Biochemist: The target is transcription elongation factor GreAB from Myxococcota: MTQAKLDKEALKQALVGLLSAERDTVREAQRATSEGVTHEDNRQESDKDMRSTEASYLARGQAARAQALEEDVNKVRAMALRKFREDSPIGISAVVELVVDGAQERLVWLAPAGGGSELEQAGQLIHVVTPPSPLGRLLLGAHVGDLFDLETPGKSEEIEIRAVQ

The starting nanobody, numbered sequentially along its chain, is: QVQLQESGGGLVQPGGSLRLSCAASGSIEDPYAWGWYRQTPGNQRELVATITFDGVTRYADSLKGRFTISRENAENTVYLQMNSLKPEDTAIYYCKYIELDEDGDVDVYWGQGTQVTVSS

Folding the sequences together gives this model.
């Protein structure tokens, strides 16, 4: 079954929302961790120093993660949404229909960030991939009709690019 | 602004080998990937192989083991080593070159094609 036409602006808003929610969750966790370090610093035993050090590492990691997510949100917001014709090379913002091993259909959206996210529109599941990912590297610049293998540990899948929008 | 020069095609007997090359010149900006495609009359171009600038390769499944894609980044050149050639490999072989633009999207360039004929 040929996939329904998708609303890319709605997909963009959904991905922004997903990434923003994750960012906010990490920020809240980071805030709680930082408050624990600040308020736990009354020295009573040497073991408290070790716990404060571990919490400080966690808080820095959470802050770095939140910043990366903020950058991802900004990349997705700034993404120009393009229309693709059958003869266009696949590029950023393309929604690509793949056929895996001659049978299984999969929808993939090539986006600048948010790889691994799953979105749903009109009852169809859309997998977000980014250019640096294994599949993204094969899709960027490819054409409808290209047939190739995608290899992962213990598995080889035959991929056909069936359609693009 | 980018020009591709293909070479290495020709007539070869079954079981033989050829090495195609394709060099890019002109305003080379942000290289991303190379590809080889082939086409017989009346058929759509089919993918033969691709290689990214950092060396990740992919091949059409039917050609694994016989064809090898490689690149020389310093010379902006891609190669296709074709071994154990069969009559069904007869086709025009096209080089494809891909650059990234400022927005991280693609600019695609095609060569004019080089004929490979496998015949006894």
């Amino acid at each position: 079954m040929t996939q329904a036409k998708l609303d890319k602006e709605a997909l963009k808003q959904a991905l922004v929302g997903l990434l923003s929610a994750e960012r906010d969750t990490v920020r809240e966790a980071q805030r709680a961790t930082s408050e624990g370090v600040t308020h736990e610093d009354n020295r009573q035993e040497s073991d408290k120093d070790m716990r404060s050090t571990e919490a400080s590492y966690l808080a820095r990691g959470q802050a770095a993660r939140a910043q990366a997510l903020e950058e991802d949100v900004n990349k997705v917001r700034a993404m120009a949404l393009r229309k693709f014709r059958e003869d266009s090379p696949i590029g950023i913002s393309a929604v690509v229909e793949l056929v895996v091993d001659g049978a299984q259909e999969r929808l993939v959206w090539l986006a600048p960030a948010g790889g691994g996210s799953e979105l749903e529109q009109a009852g169809q599941l859309i997998h977000v991939v980014t250019p640096p990912s294994p599949l993204g590297r094969l899709l960027l610049g490819a054409h409808v009709g290209d047939l190739f293998d995608l290899e992962t540990p213990g598995k080889s899948e035959e991929i056909e690019i069936r359609a693009v929008q | 602004q980018v020009q591709l020069q293909e070479s290495g095609g020709g007539l070869v007997q079954p079981g033989g080998s050829l090495r195609l090359s394709c060099a890019a010149s002109g305003s080379i900006e942000d290289p991303y990937a190379w590809g080889w495609y082939r086409q017989t009359p009346g058929n759509q171009r089919e993918l033969v192989a691709t290689i990214t600038f950092d060396g990740v390769t992919r091949y059409a499944d039917s050609l694994k083991g016989r064809f090898t894609i490689s690149r020389e980044n310093a010379e902006n050149t891609v190669y296709l080593q074709m071994n154990s050639l069969k009559p069904e490999d007869t086709a025009i072989y096209y080089c494809k070159y891909i650059e990234l633009d400022e927005d991280g999207d693609v600019d695609v360039y095609w060569g004019q094609g080089t004929q490979v004929t496998v015949s006894s």

Structural biologist: Every structure and binding change here is computed by a model, not measured.

Biochemist: How does predicted affinity change with Y32→L in the binder's CDR1?

Structural biologist: Predicted affinity falls sharply. Y32 rests against the target's L140, and with leucine the model finds no reliable pose. Hydrophobicity alone seems insufficient here.

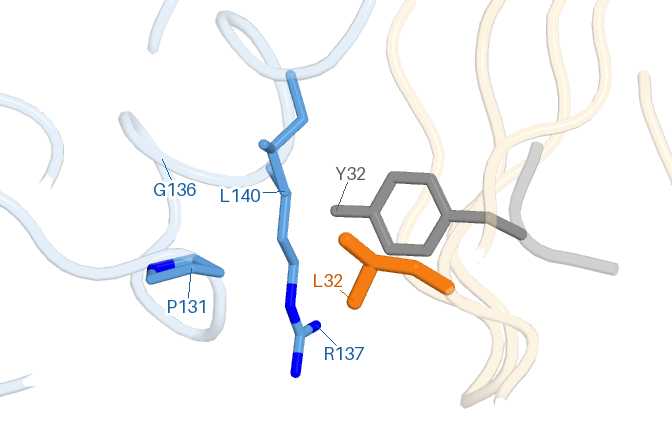
Y32→L near target P131, G136, R137 and L140, with the old side chain gray, the new one orange and target residues blue. In every panel, a dashed line is a polar contact in that particular model; some don't hold up in repeat predictions, and the text doesn't count them.

Biochemist: Is pairing R58→M in CDR2 with K96→S in CDR3 likely to harm binding?

Structural biologist: Yes, severe harm is predicted. R58 touches target L138 and hydrogen-bonds to the backbone of target D149, while K96 bonds to the backbone of target G141. Neither replacement should reproduce those bonds, but with both changed and no trustworthy pose, blame can't be assigned.

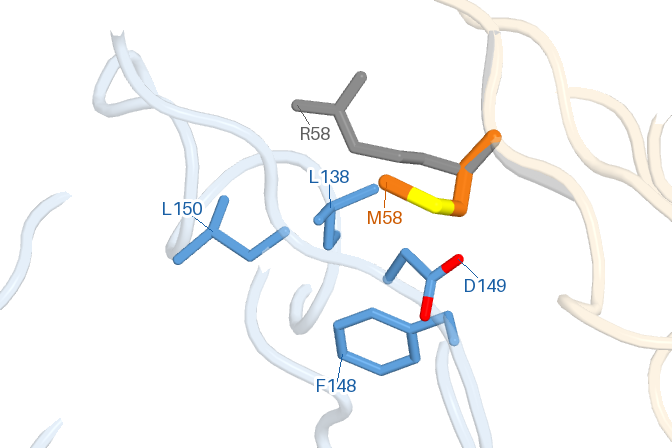
R58→M, overlaid on the earlier pose, near target L138, F148, D149 and L150.

Biochemist: Is binding preserved in the Y32→I variant?

Structural biologist: No, it's predicted to be greatly reduced, and the complex is again uncertain. Branched isoleucine may be unable to mimic tyrosine's broad, flat face against target L140.

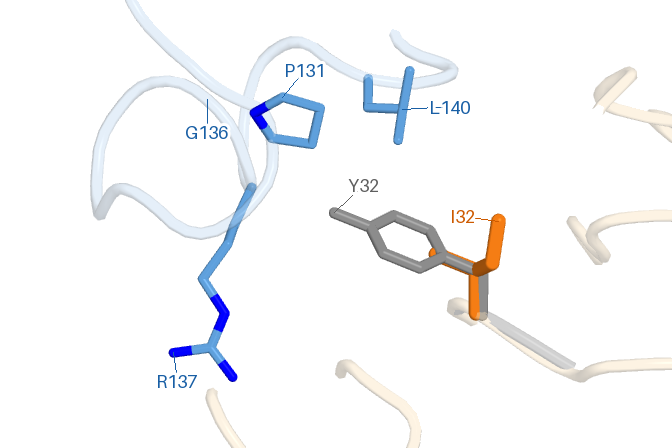
Y32→I, overlaid on the earlier pose, near target P131, G136, R137 and L140.

Biochemist: In which direction does Y32→S push binding?

Structural biologist: Steeply downward in the model, with no dependable placement. Serine offers a hydroxyl but little bulk to cover target L140. Together, these substitutions suggest that the position needs tyrosine's ring or its reach.

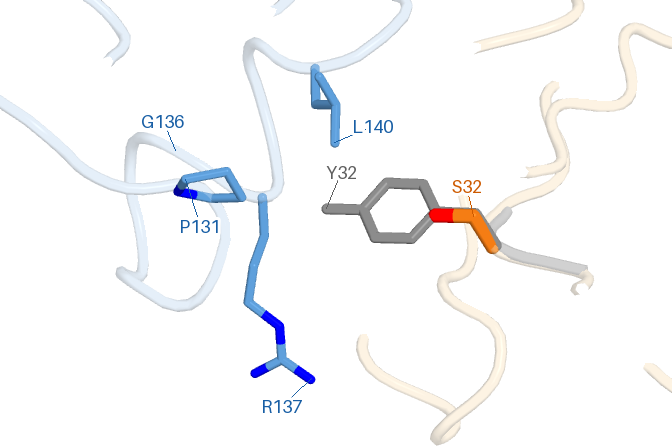
Y32→S, overlaid on the earlier pose, near target P131, G136, R137 and L140.

Biochemist: Give a verdict on R58→A: tighter, looser or the same?

Structural biologist: Much tighter, by prediction. Alanine gives up arginine's hydrogen bond, but keeps target L138 and adds target F148. The backbone of binder Y59 now bonds to target D149, binder K96 gains a bond to target H143, and binder D61 no longer sits near the like-charged D149. A small side chain probably lets the backbones approach and pair. This becomes the running best.

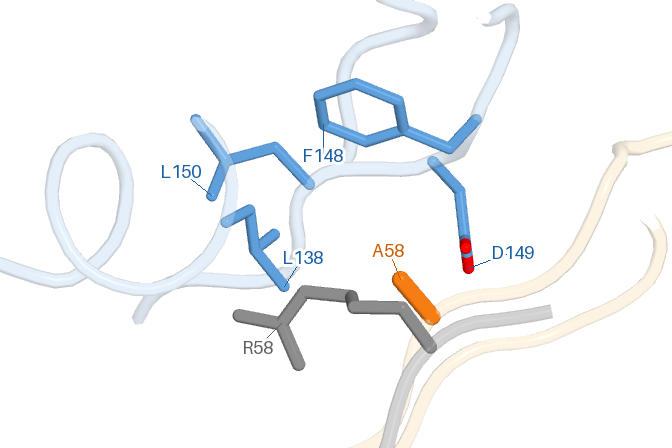
R58→A near target L138, F148, D149 and L150.

Biochemist: How does V108→S in CDR3 compare with the running best?

Structural biologist: Its predicted affinity falls far short. V108 lies against target P89, and the serine variant can't be placed with confidence. Proline's nonpolar ring plausibly suits valine better than a small polar group.

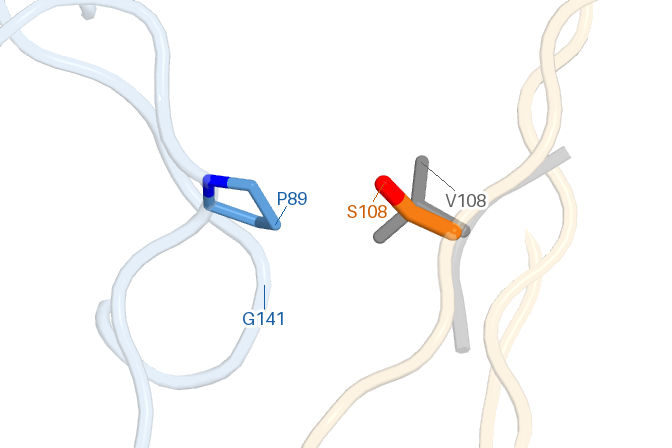
V108→S near target P89 and G141.

Biochemist: What does D54→S in CDR2 do to affinity?

Structural biologist: Predicted affinity falls. D54 forms a salt bridge with target R137, whereas uncharged serine makes no lasting contact. A hydrogen bond from binder Y59's backbone to target D149 also goes. The charge pairing appears useful.

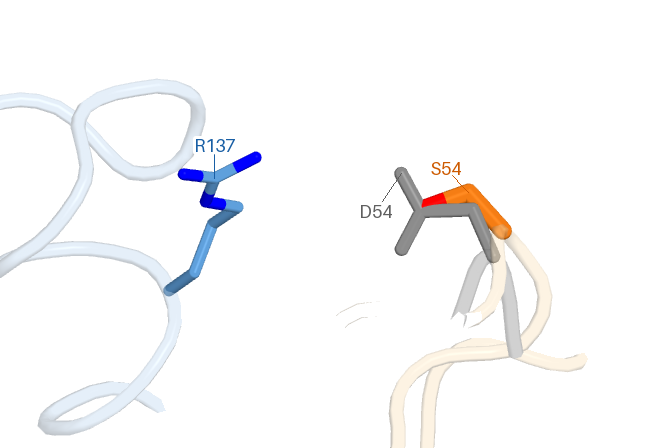
D54→S near target R137.

Biochemist: Is A58→R together with D105→N in CDR3 likely to be harmful?

Structural biologist: Yes, very harmful in the prediction. The restored arginine keeps target L138 but loses F148. Binder Y59's backbone pairing with target D149 breaks, and binder D61 again approaches that negative charge. Meanwhile, N105 only grazes target R82, where aspartate forms a salt bridge. Undoing the alanine could account for much of the drop, so the cost of D105→N is unclear.

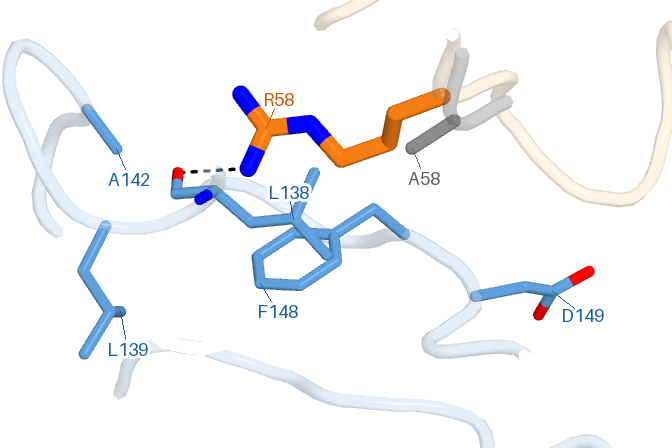
A58→R near target L138, L139, A142, F148 and D149.

Biochemist: Does binding survive G104→Y in CDR3?

Structural biologist: It's predicted to survive and improve. Glycine only brushes target I92 and L140, while tyrosine settles against target I92 and P131. Binder L100 also gains contact with L140. The ring probably covers nonpolar surface that glycine leaves bare. We carry it forward with A58.

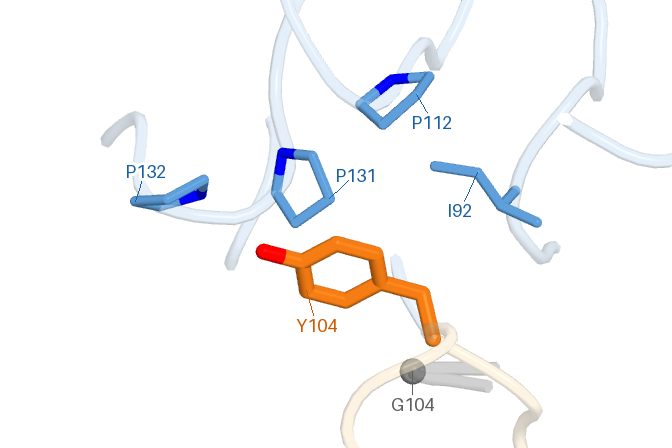
G104→Y near target I92, P112, P131 and P132.

Biochemist: Which way does D54→Y move binding?

Structural biologist: Downward, the model says. Tyrosine loses the salt bridge to target R137 without finding a stable contact, and binder K96 loses its bond to target H143. Since both small and large neutral residues fare worse, charge seems to matter more than size.

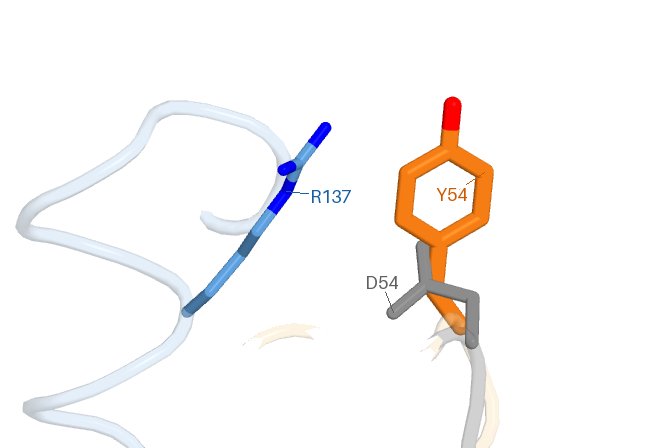
D54→Y near target R137.

Biochemist: What's the verdict on A58→E with Y59→W, both in CDR2?

Structural biologist: Far looser, as modelled. Glutamate forms a salt bridge with target R137 and touches target P134 and L138, but leaves F148. W59 lacks Y59's backbone bonds to target D149. The pose shifts, with framework Y37 losing target H143 and D146 while framework Q44 picks up target G145 and E160. Either mutation could be responsible, and the new salt bridge doesn't rescue the pair.

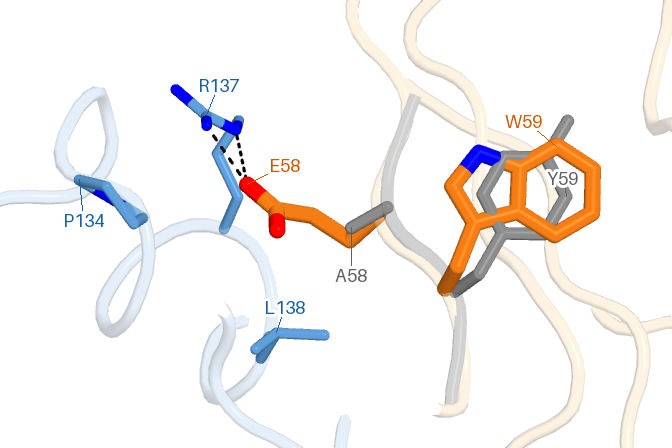
A58→E and Y59→W near target P134, R137 and L138, with the old binder overlaid on the new pose.

Biochemist: How does T52→L in CDR2 plus I98→V in CDR3 compare with the running best?

Structural biologist: It outperforms it in predicted affinity. Threonine hardly reaches target R137, whereas leucine nestles against both R137 and L138. V98 keeps only a trace of isoleucine's contact with target G141. Elsewhere, binder V106 gains target P89 and binder V56 loses R137. Leucine's added packing is a plausible cause, but neither mutation is tested alone. Both join the running best.

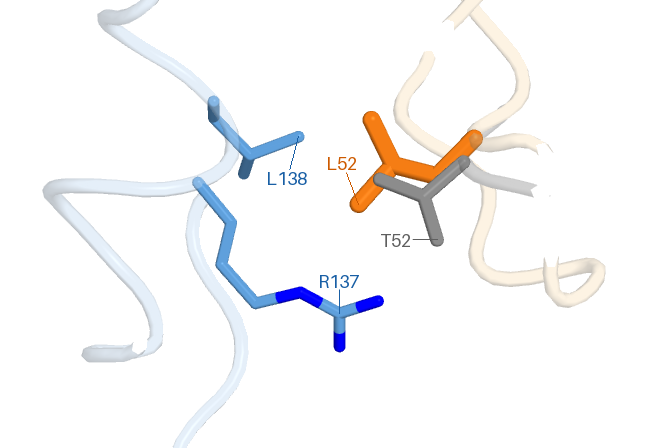
T52→L near target R137 and L138.

Biochemist: What change in affinity follows D103→Y in CDR3?

Structural biologist: Predicted affinity holds about steady. Both side chains merely skim target I92, so the ring finds little to cover. Binder K96 loses its bond to target H143 at no evident cost. We keep D103.

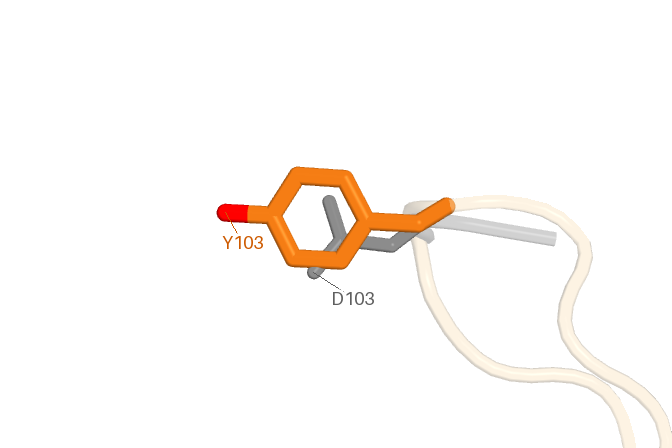
D103→Y, with no target residue near enough to draw.

Biochemist: Is D103→L likely to hurt?

Structural biologist: No, it's predicted to be roughly neutral. Leucine, like aspartate, scarcely meets target I92. This position seems too peripheral for its chemistry to matter much, and the running best stands.

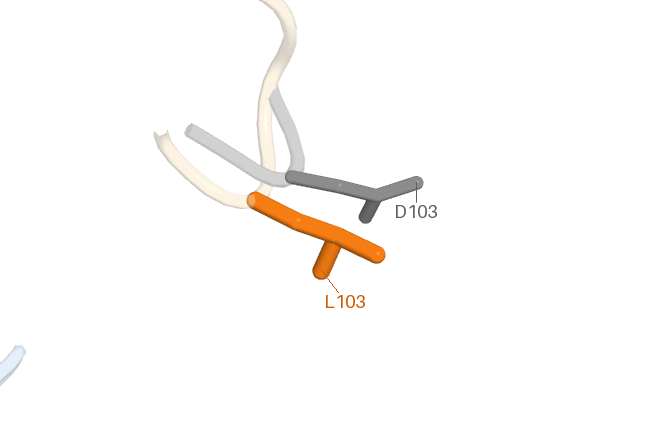
D103→L, with no target residue near enough to draw.

Biochemist: Is binding preserved with Y59→S?

Structural biologist: Yes, essentially preserved in the model. Serine keeps the backbone pairing with target D149, which needs no ring, and binder K64 gains contact with D149. Without a clear improvement, Y59 stays.

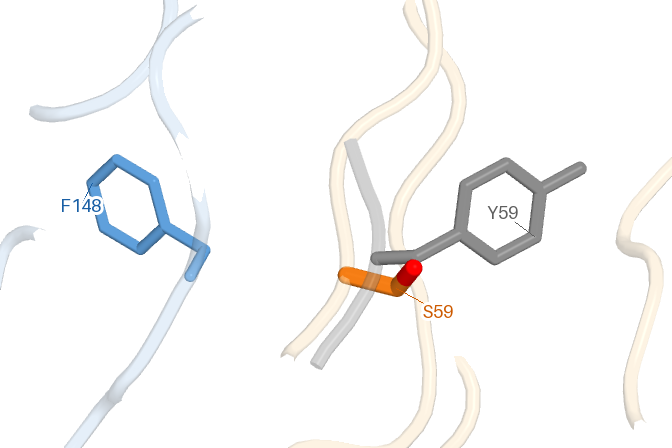
Y59→S near target F148.

Biochemist: Which design is best overall?

Structural biologist: The one carrying T52→L, R58→A, I98→V and G104→Y. It has a confident modelled interface and is predicted to bind far better than the start: QVQLQESGGGLVQPGGSLRLSCAASGSIEDPYAWGWYRQTPGNQRELVATILFDGVTAYADSLKGRFTISRENAENTVYLQMNSLKPEDTAIYYCKYVELDEDYDVDVYWGQGTQVTVSS

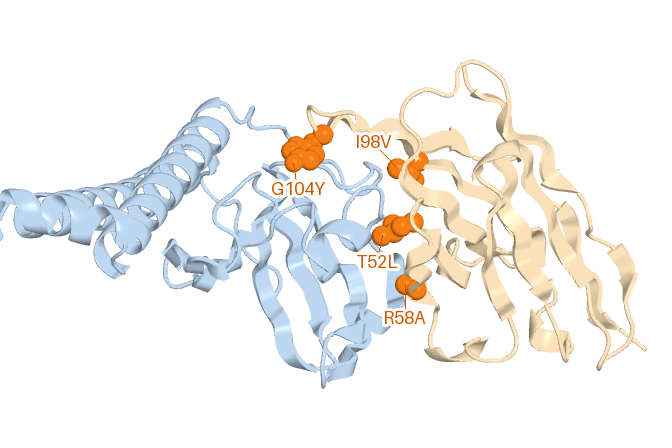
The final complex, with the target pale blue, the binder pale orange and side chains that differ from the start as orange spheres.

Biochemist: What does this target want from a binder?

Structural biologist: The predictions favor tyrosine at binder position 32, against target L140 and bonded to the backbone of target R137. They favor little alanine at 58, beside target L138 and F148, with residue 59's backbone pairing with target D149. Binder D54 supplies a negative charge for R137, Y104 a ring for target I92 and P131, and V108 a nonpolar partner for target P89. Binder L52, accompanied by V98, adds packing at R137 and L138.

Binder Y37, L47, K96 and W110 also meet the target around H143, D146 and F148, though none is tested alone. Position 103 tolerates tyrosine or leucine, and 59 tolerates serine. The predictions argue against aliphatic or small residues at 32, neutral ones at 54, arginine at 58 and serine at 108.